Biochemist: What is the target, and where does the binder sit?

Structural biologist: It is bS6, a protein of the bacterial small ribosomal subunit. A nanobody is modelled against its beta sheet and neighbouring loops, a surface mixing hydrophobic and charged side chains. All structures and binding effects here come from prediction, not experiment.

Biochemist: The target sequence is: MRHYEVMVILDPDLEERAVSPLIETFLAVVRNGGGKVEKVDTWGRRRLSYEINKKPEGIYSVIDINATPDVVKELDRQLNLNESVLRTKVLRPETH

The starting nanobody, numbered sequentially rather than by an antibody scheme, is: QVQLVESGGGLVQAGGSLKVSCAASGRTVDDLVMAWFRQAPGKEREFVSGIFWEELTDYADSVKGRFTISRDNTKNTVSLQMDSLKPEDTAVYYCAASGRFSRSSVSESFYDYWGQGTQVTVSS

A model of the two together, with the target as the first chain:
């Protein structure tokens, strides 16, 4: 089990009420793999320095988790398959 | 541990340009949130610009449109291109880094690693 921070940039054209259910599907991947979701921090819409898929902004959310590397790999894989996910970034914060 | 070394400071006339660079060691800049702060004589250190990716950058209002932050993963550096310089840009410029995300990169307390600074002086 290790601490990861996962940033997800979502399609800005998503209806506001669709954002939380979508995030929950990814949290379920973590929990089903035996991981723990510590925090979800949705930052809202923010501009991109240049476009991703012709979108000049995205909906930013950061997910703090404790999980095995295998669970994180599966989460990242599912995020990359979802057409509403523009970009992902996984960080391992340096030692606590 | 991360070490940060700034370079490229100097004296430049108002309206001129200067590029400062920050070389990181210990971790790749791709795995860090990187920022530039500056401190003028007699003032508090203030946020200038931050970068996590090329797609996610931020700038203080006083420098927007004049300064451009960039990252070079091959050289493991973060640079700040400063154009249209003004005397009020005179300061020691510090490179800072964190291994975690933040809603706002403007707080000094968010950053764990700091360089020694490089002096930028803009003459009128």
């Amino acid at each position: 089990m290790r601490h990861y921070e996962v940033m997800v940039i979502l399609d800005p054209d998503l209806e506001e009420r669709a954002v939380s259910p979508l995030i929950e599907t990814f949290l379920a991947v973590v929990r089903n793999g035996g991981g723990k979701v510590e925090k979800v921090d949705t930052w809202g819409r923010r501009r991109l320095s240049y476009e991703i898929n012709k979108k000049p902004e995205g909906i930013y959310s950061v997910i703090d988790i404790n999980a095995t590397p295998d669970v994180v790999k599966e989460l990242d894989r599912q995020l990359n398959l979802n057409e509403s996910v523009l970009r992902t970034k996984v960080l391992r914060p340096e030692t606590h | 541990q991360v070490q940060l070394v700034e370079s490229g400071g100097g004296l430049v006339q108002a309206g001129g340009s200067l590029k400062v660079s920050c070389a990181a060691s210990g971790r790749t800049v791709d795995d860090l949130v990187m920022a530039w702060f500056r401190q003028a004589p007699g003032k508090e250190r203030e946020f200038v610009s931050g970068i996590f990716w090329e797609e996610l950058t931020d700038y203080a209002d006083s420098v927007k449109g004049r300064f451009t932050i960039s990252r070079d993963n091959t050289k493991n550096t973060v640079s700040l291109q400063m154009d249209s310089l003004k005397p009020e840009d005179t300061a020691v410029y510090y490179c800072a880094a964190s291994g975690r995300f933040s809603r706002s990169s403007v707080s000094e307390s968010f950053y764990d690693y700091w360089g020694q600074g490089t002096q930028v002086t803009v003459s009128s």

Taking that as the parent, is Ser102Thr predicted to be the better binder?

Structural biologist: No, predicted worse. Ser102, in the binder's CDR3, only grazes target Trp43, and the variant cannot be placed reliably. Threonine's branching may disturb the loop, but the contacts don't explain the loss.

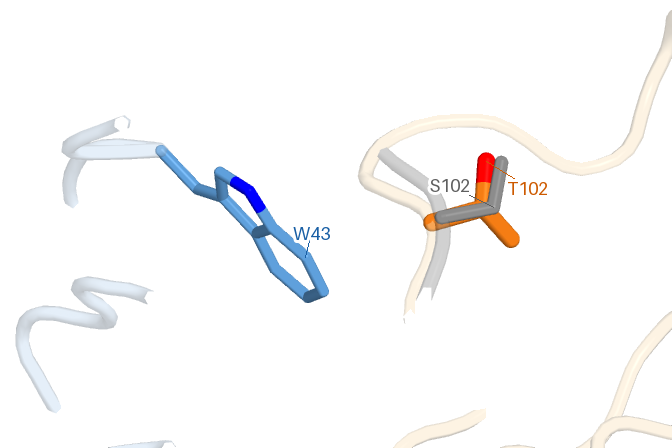
Ser102Thr beside target Trp43, with the old side chain gray, the new one orange and target residues blue. The close-ups each come from a single predicted structure, whose polar contacts are dashed; the text counts only contacts that most of the models share.

Biochemist: Estimate whether Leu56Phe/Phe101Leu/Ser102Asp improves, impairs or maintains binding.

Structural biologist: It likely impairs it, leaving no dependable pose. The parent's Phe101 nestles among target Glu5, Met7, Trp43, Val62, Lys89 and Leu91, and leucine may fill that space less well. Enlarging CDR2's Leu56 against target Met7 and Tyr60, or charging position 102, could also contribute.

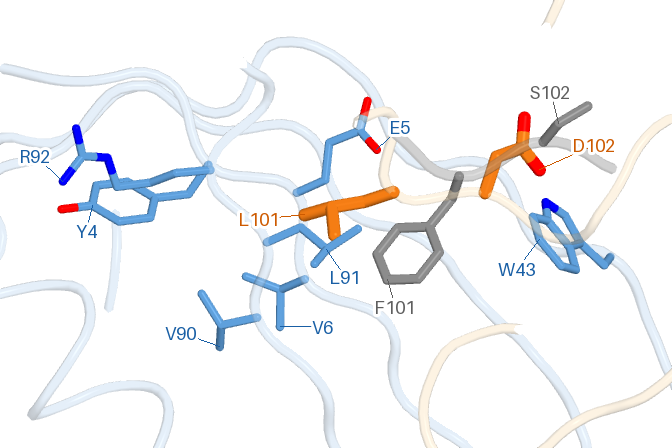
Phe101Leu/Ser102Asp overlaid on the parent's pose, near target Glu5, Trp43 and Leu91.

Biochemist: Does Arg27Tyr/Arg100Lys/Phe101His improve or worsen binding?

Structural biologist: It is predicted to worsen it, and the pose becomes uncertain. Tyrosine cannot keep the salt bridge from CDR1's Arg27 to target Glu94, and histidine puts a smaller, polar ring in Phe101's largely hydrophobic site. Arg100 has little contact to lose.

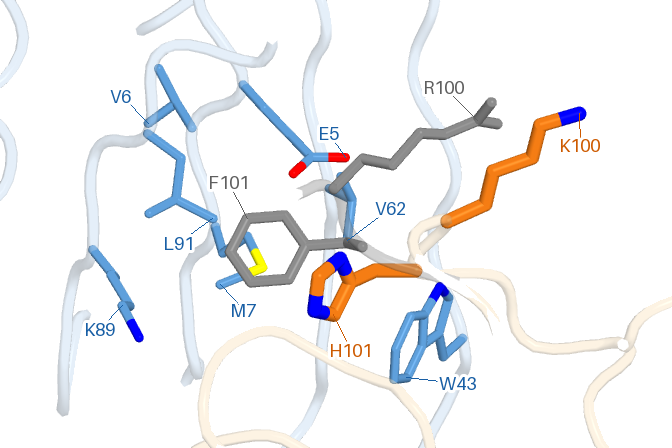
Phe101His/Arg100Lys near target Glu5, Met7, Trp43 and Leu91.

Biochemist: Is Glu55Gly/Gly99Thr/Arg103Ser predicted to beat the parent?

Structural biologist: No, predicted worse, without a trustworthy pose. Two salt bridges become impossible: binder Glu55 to target Arg87, and binder Arg103 to target Asp41. Gly99 only skirts target Leu91 through Pro93, and threonine's effect there cannot be separated out.

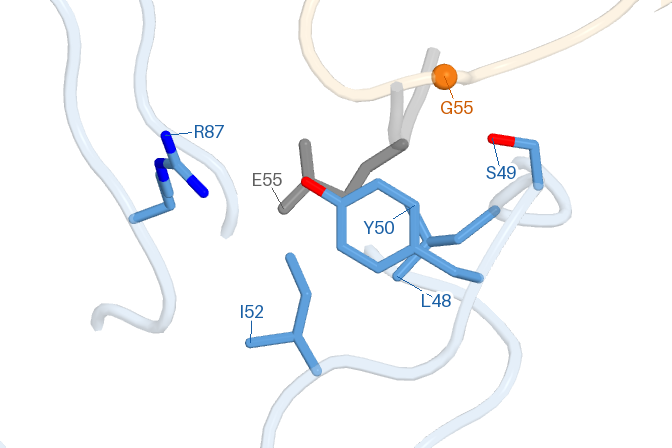
Glu55Gly near target Ser49, Tyr50, Ile52 and Arg87.

Biochemist: What is your estimate for Trp53Met/Leu56Phe/Phe101Trp?

Structural biologist: It likely impairs binding, and no clear placement emerges. CDR2's Trp53 lies against target Met7, Ile9 and Lys89, and methionine offers less surface. Larger rings at binder positions 56 and 101 might also crowd the sheet.

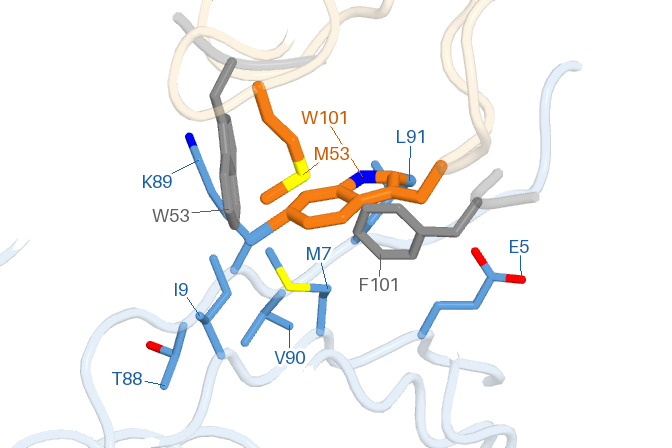
Phe101Trp/Trp53Met near target Met7, Ile9, Lys89 and Leu91.

Biochemist: Can you tell me whether Gly99Thr/Val106Ser/Phe110Leu helps or hurts?

Structural biologist: It helps greatly in the prediction and becomes the parent. Where glycine hardly reached, Thr99 rests against target Pro93 and Glu94 and hydrogen-bonds to Glu94's backbone. Binder Tyr113 also settles against Glu94, while Arg27 loses its packing there. Positions 106 and 110 make no lasting target contact but could shape CDR3, so threonine cannot take sole credit.

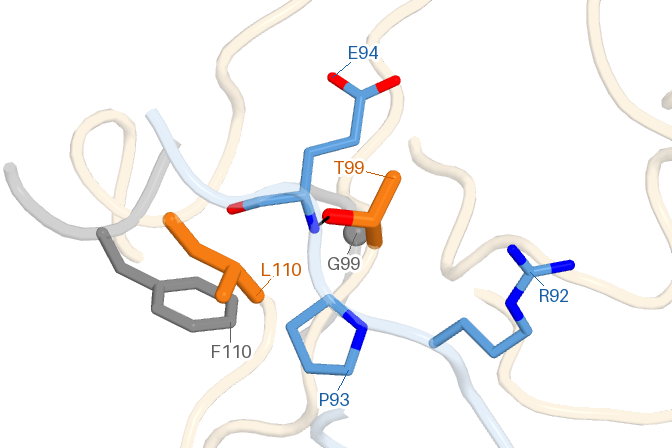
Gly99Thr/Phe110Leu with target Arg92, Pro93 and Glu94.

Biochemist: Is Glu54Lys/Arg100Leu/Tyr113His predicted to be the better binder?

Structural biologist: No, predicted much worse, with the pose unresolved. The parent's Arg100 leans on target Pro93 and its Tyr113 hydrogen-bonds to target Glu94; shorter replacements may not reach. Lysine also reverses the charge at binder position 54, which brushes target Ser49 and Tyr50.

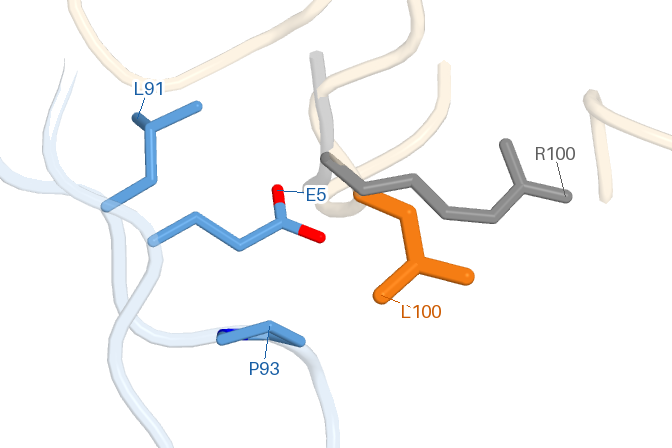
Arg100Leu near target Glu5, Leu91 and Pro93.

Biochemist: Estimate the effect of Glu55Met/Thr57Glu/Phe101Arg.

Structural biologist: It likely impairs binding, and the nanobody shifts. Arg101 forms a salt bridge with target Glu5 and still touches Met7 and Trp43, but loses Val62, Lys89 and Leu91. Met55 gives up target Arg87 for Trp43 and Tyr60, and Glu57 loses threonine's hydrogen bonds to target Ser49. The new contacts apparently don't repay those losses.

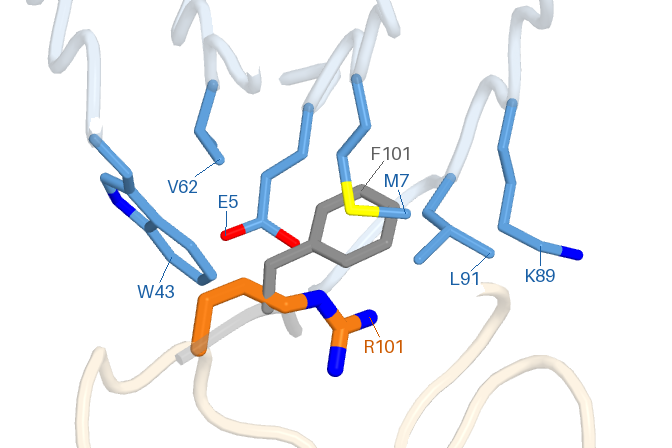
Phe101Arg among target Glu5, Met7, Trp43 and Leu91.

Biochemist: Does Phe101His/Ser102Gln/Arg103Gln improve or worsen binding?

Structural biologist: It is expected to worsen it considerably, and the model finds no convincing pose. The parent's Phe101 and Arg103 both contact target Trp43, which Ser102 just brushes. Reducing the ring's hydrophobic surface while removing the charge facing target Asp41 plausibly undermines this whole stretch.

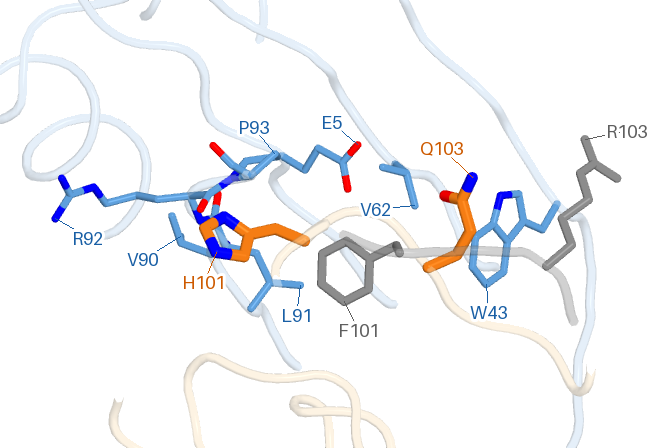
Arg103Gln/Phe101His overlaid on the parent's pose, near target Glu5, Trp43 and Val62.

Biochemist: Is Asp31Ile/Leu32Val/Glu55Leu predicted to bind better?

Structural biologist: No, predicted worse. Leu55 trades the salt bridge to target Arg87 for broader packing, including Ile9, Leu48 and Tyr50. The two CDR1 positions have little contact before or after, but the pose moves and neighbouring Asp30 loses its hold on target Lys89. Local packing may come at the expense of the overall fit.

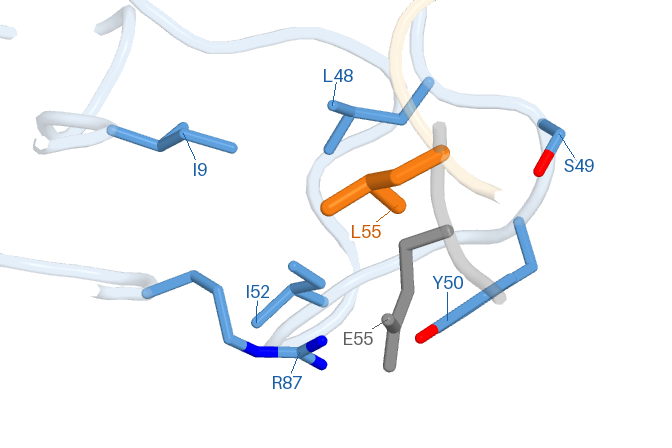
Glu55Leu among target Ile9, Leu48, Tyr50, Ile52 and Arg87.

Biochemist: How do you estimate Thr57Val/Arg100Phe/Arg103Val affects binding?

Structural biologist: It likely impairs it severely, leaving the placement in doubt. Val57 lacks the hydroxyl that hydrogen-bonds to target Ser49, Val103 cannot pair with target Asp41, and a rigid ring replaces flexible Arg100 beside target Pro93. Hydrophobic side chains may be poor matches at these points.

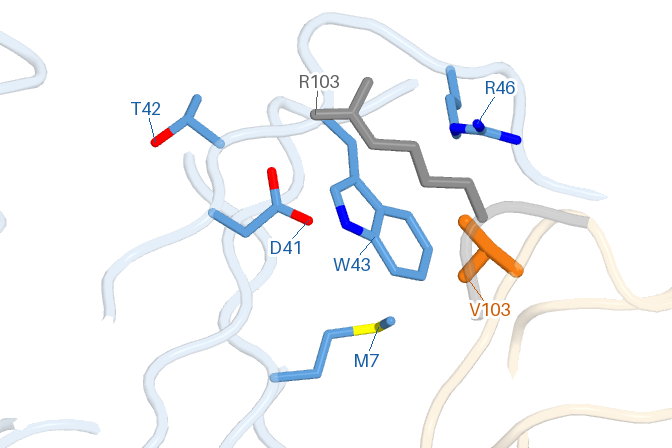
Arg103Val overlaid on the parent's pose, near target Asp41, Trp43 and Arg46.

Biochemist: Can you tell me whether Glu54Asp improves or worsens binding?

Structural biologist: It improves predicted binding substantially and becomes the parent. One methylene shorter, Asp54 makes a backbone hydrogen bond with target Ser49, which glutamate only skimmed. Binder Asp31 takes over the salt bridge to target Lys89 from Asp30 and meets Leu91, while Phe52 and Trp53 leave target Met7. The shorter side chain may let the nanobody seat better.

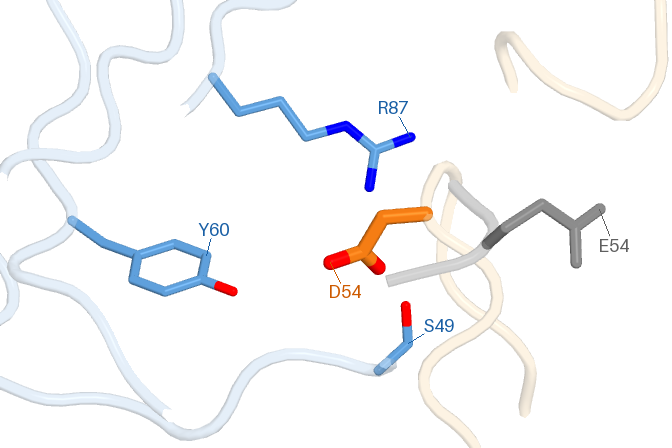
Glu54Asp near target Ser49, Tyr60 and Arg87.

Biochemist: Is Arg103Ala predicted to be the better binder?

Structural biologist: No, predicted much worse. Alanine retains contact with target Trp43 and the backbone hydrogen bond with Arg46, but loses the Asp41 salt bridge. This lone substitution suggests that length, positive charge or both matter here.

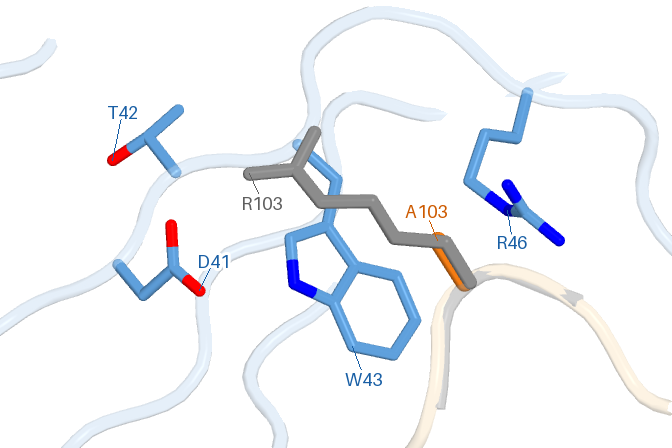
Arg103Ala beside target Asp41, Trp43 and Arg46.

Biochemist: Estimate whether Val33Thr/Asp112Ser/Tyr113Ala improves, impairs or maintains binding.

Structural biologist: It likely improves it, and this design becomes the parent. Ser112 lacks aspartate's contact with target His96, and Ala113 lacks tyrosine's hydrogen bond to target Glu94. Binder Arg27 also releases Glu94, which now meets Thr99 and forms a backbone hydrogen bond with framework Val2. Smaller side chains may let the target's tail settle differently, though Thr33 could contribute without touching the target.

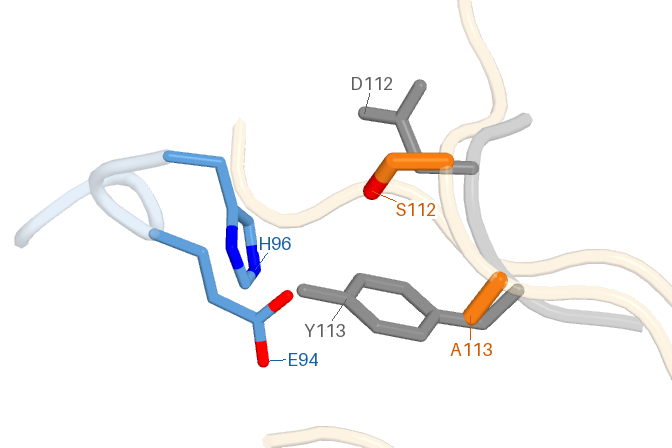
Asp112Ser/Tyr113Ala near target Glu94 and His96.

Biochemist: Does Phe52Gln/Ser102Tyr/Ser106Asp improve or worsen binding?

Structural biologist: It is predicted to worsen it sharply. Binder position 52 stays at the fringe of target Arg46, position 102 still only grazes Trp43, and position 106 remains off the interface. Those contacts don't account for so large a loss.

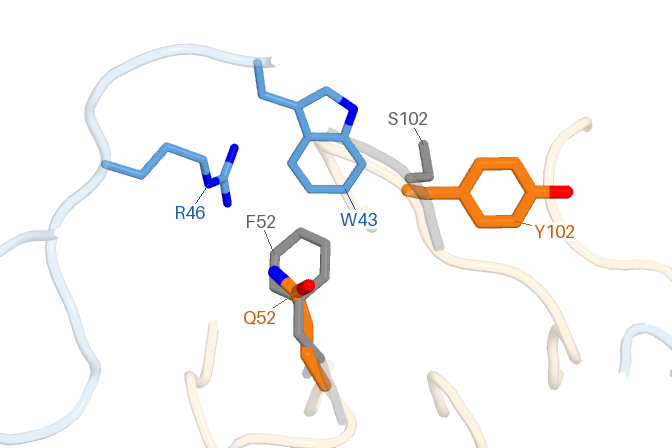
Phe52Gln/Ser102Tyr near target Trp43 and Arg46.

Biochemist: Is Asp54Glu predicted to beat the parent?

Structural biologist: No, predicted much worse. Glutamate keeps the backbone hydrogen bond with target Ser49 and even adds a hydrogen bond to Tyr60, so the Ser49 bond alone cannot explain aspartate's advantage. Both direct comparisons favor the shorter side chain, perhaps because it suits the CDR2 turn.

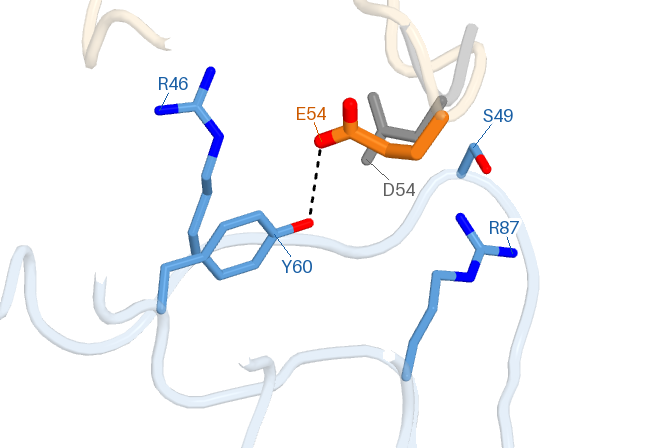
Asp54Glu near target Arg46, Ser49, Tyr60 and Arg87.

Biochemist: What is your estimate for Asp30Val/Asp54Asn/Arg103Lys?

Structural biologist: It likely maintains binding, and the parent stays. Val30 preserves the backbone hydrogen bond with target Lys89. Asn54, about aspartate's size, hydrogen-bonds with target Ser49 and Tyr60. Lys103 keeps Trp43 and Arg46 but loses the Asp41 salt bridge, just as alanine does. A long, positive side chain may therefore matter more than that particular pairing, unless the other substitutions compensate.

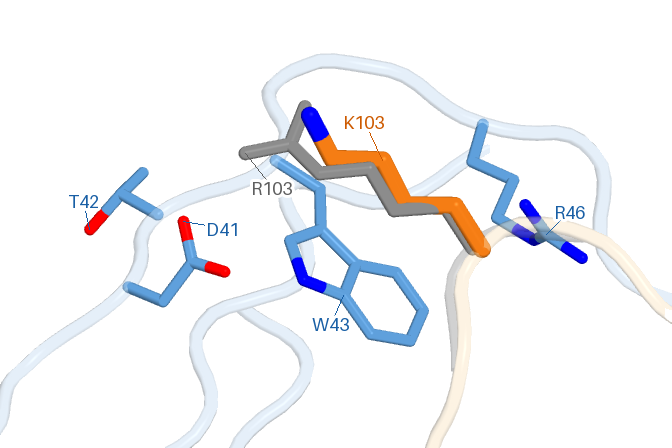
Arg103Lys beside target Asp41, Trp43 and Arg46.

Biochemist: Can you tell me whether Asp30Ser/Phe52Val/Phe101Tyr helps or hurts?

Structural biologist: It hurts badly in the prediction, with no reliable pose. Binder Asp30 holds target Lys89 through a backbone bond, and Phe52 scarcely reaches target Arg46. Tyrosine's hydroxyl may not fit the snug site around Phe101, although losing the ring at position 52 could also unsettle CDR2.

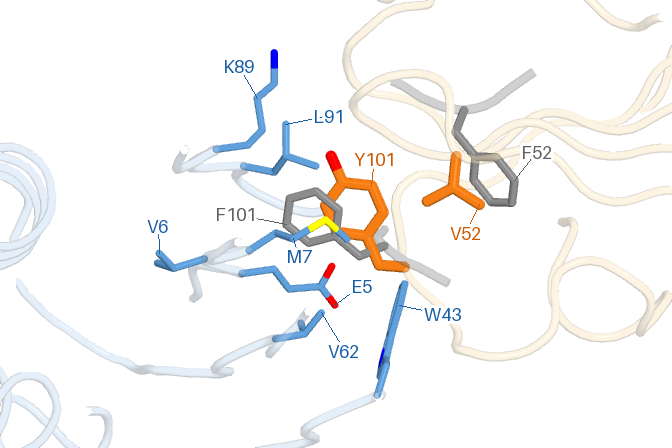
Phe101Tyr/Phe52Val near target Val6, Met7, Trp43 and Val62.

Biochemist: Which design is best overall?

Structural biologist: The one carrying Val33Thr/Glu54Asp/Gly99Thr/Val106Ser/Phe110Leu/Asp112Ser/Tyr113Ala. It is predicted to bind far better than the start, with a confidently modelled interface.

Its sequence is: QVQLVESGGGLVQAGGSLKVSCAASGRTVDDLTMAWFRQAPGKEREFVSGIFWDELTDYADSVKGRFTISRDNTKNTVSLQMDSLKPEDTAVYYCAASTRFSRSSSSESLYSAWGQGTQVTVSS

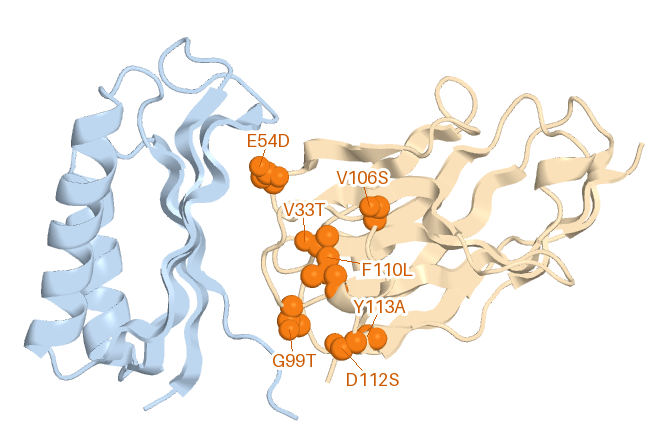
The final complex, with the target pale blue, the binder pale orange and side chains that differ from the start as orange spheres.

Biochemist: So what does this target want from a binder?

Structural biologist: The predictions favor phenylalanine at binder position 101, seated among target Val6, Met7, Trp43, Val62, Lys89 and Leu91. Every design replacing it fares worse, although none changes it alone. Position 103 appears to need a long, positive side chain beside target Trp43 and Asp41.

In CDR2, they favor a short polar residue at 54 near target Ser49, with aspartate best supported, and Trp53 lying against target Arg87 and Lys89. CDR1's Asp31 supplies a countercharge for Lys89. At the target's tail, Thr99 and Arg100 meet Pro93, and small residues at 112 and 113 belong to a favored combination.

They argue against glutamate at 54, alanine at 103 and threonine at 102, and less directly against replacing Glu55 or Thr57. Extra contacts alone are a poor guide: some designs gain packing or a salt bridge and are still predicted to bind less well.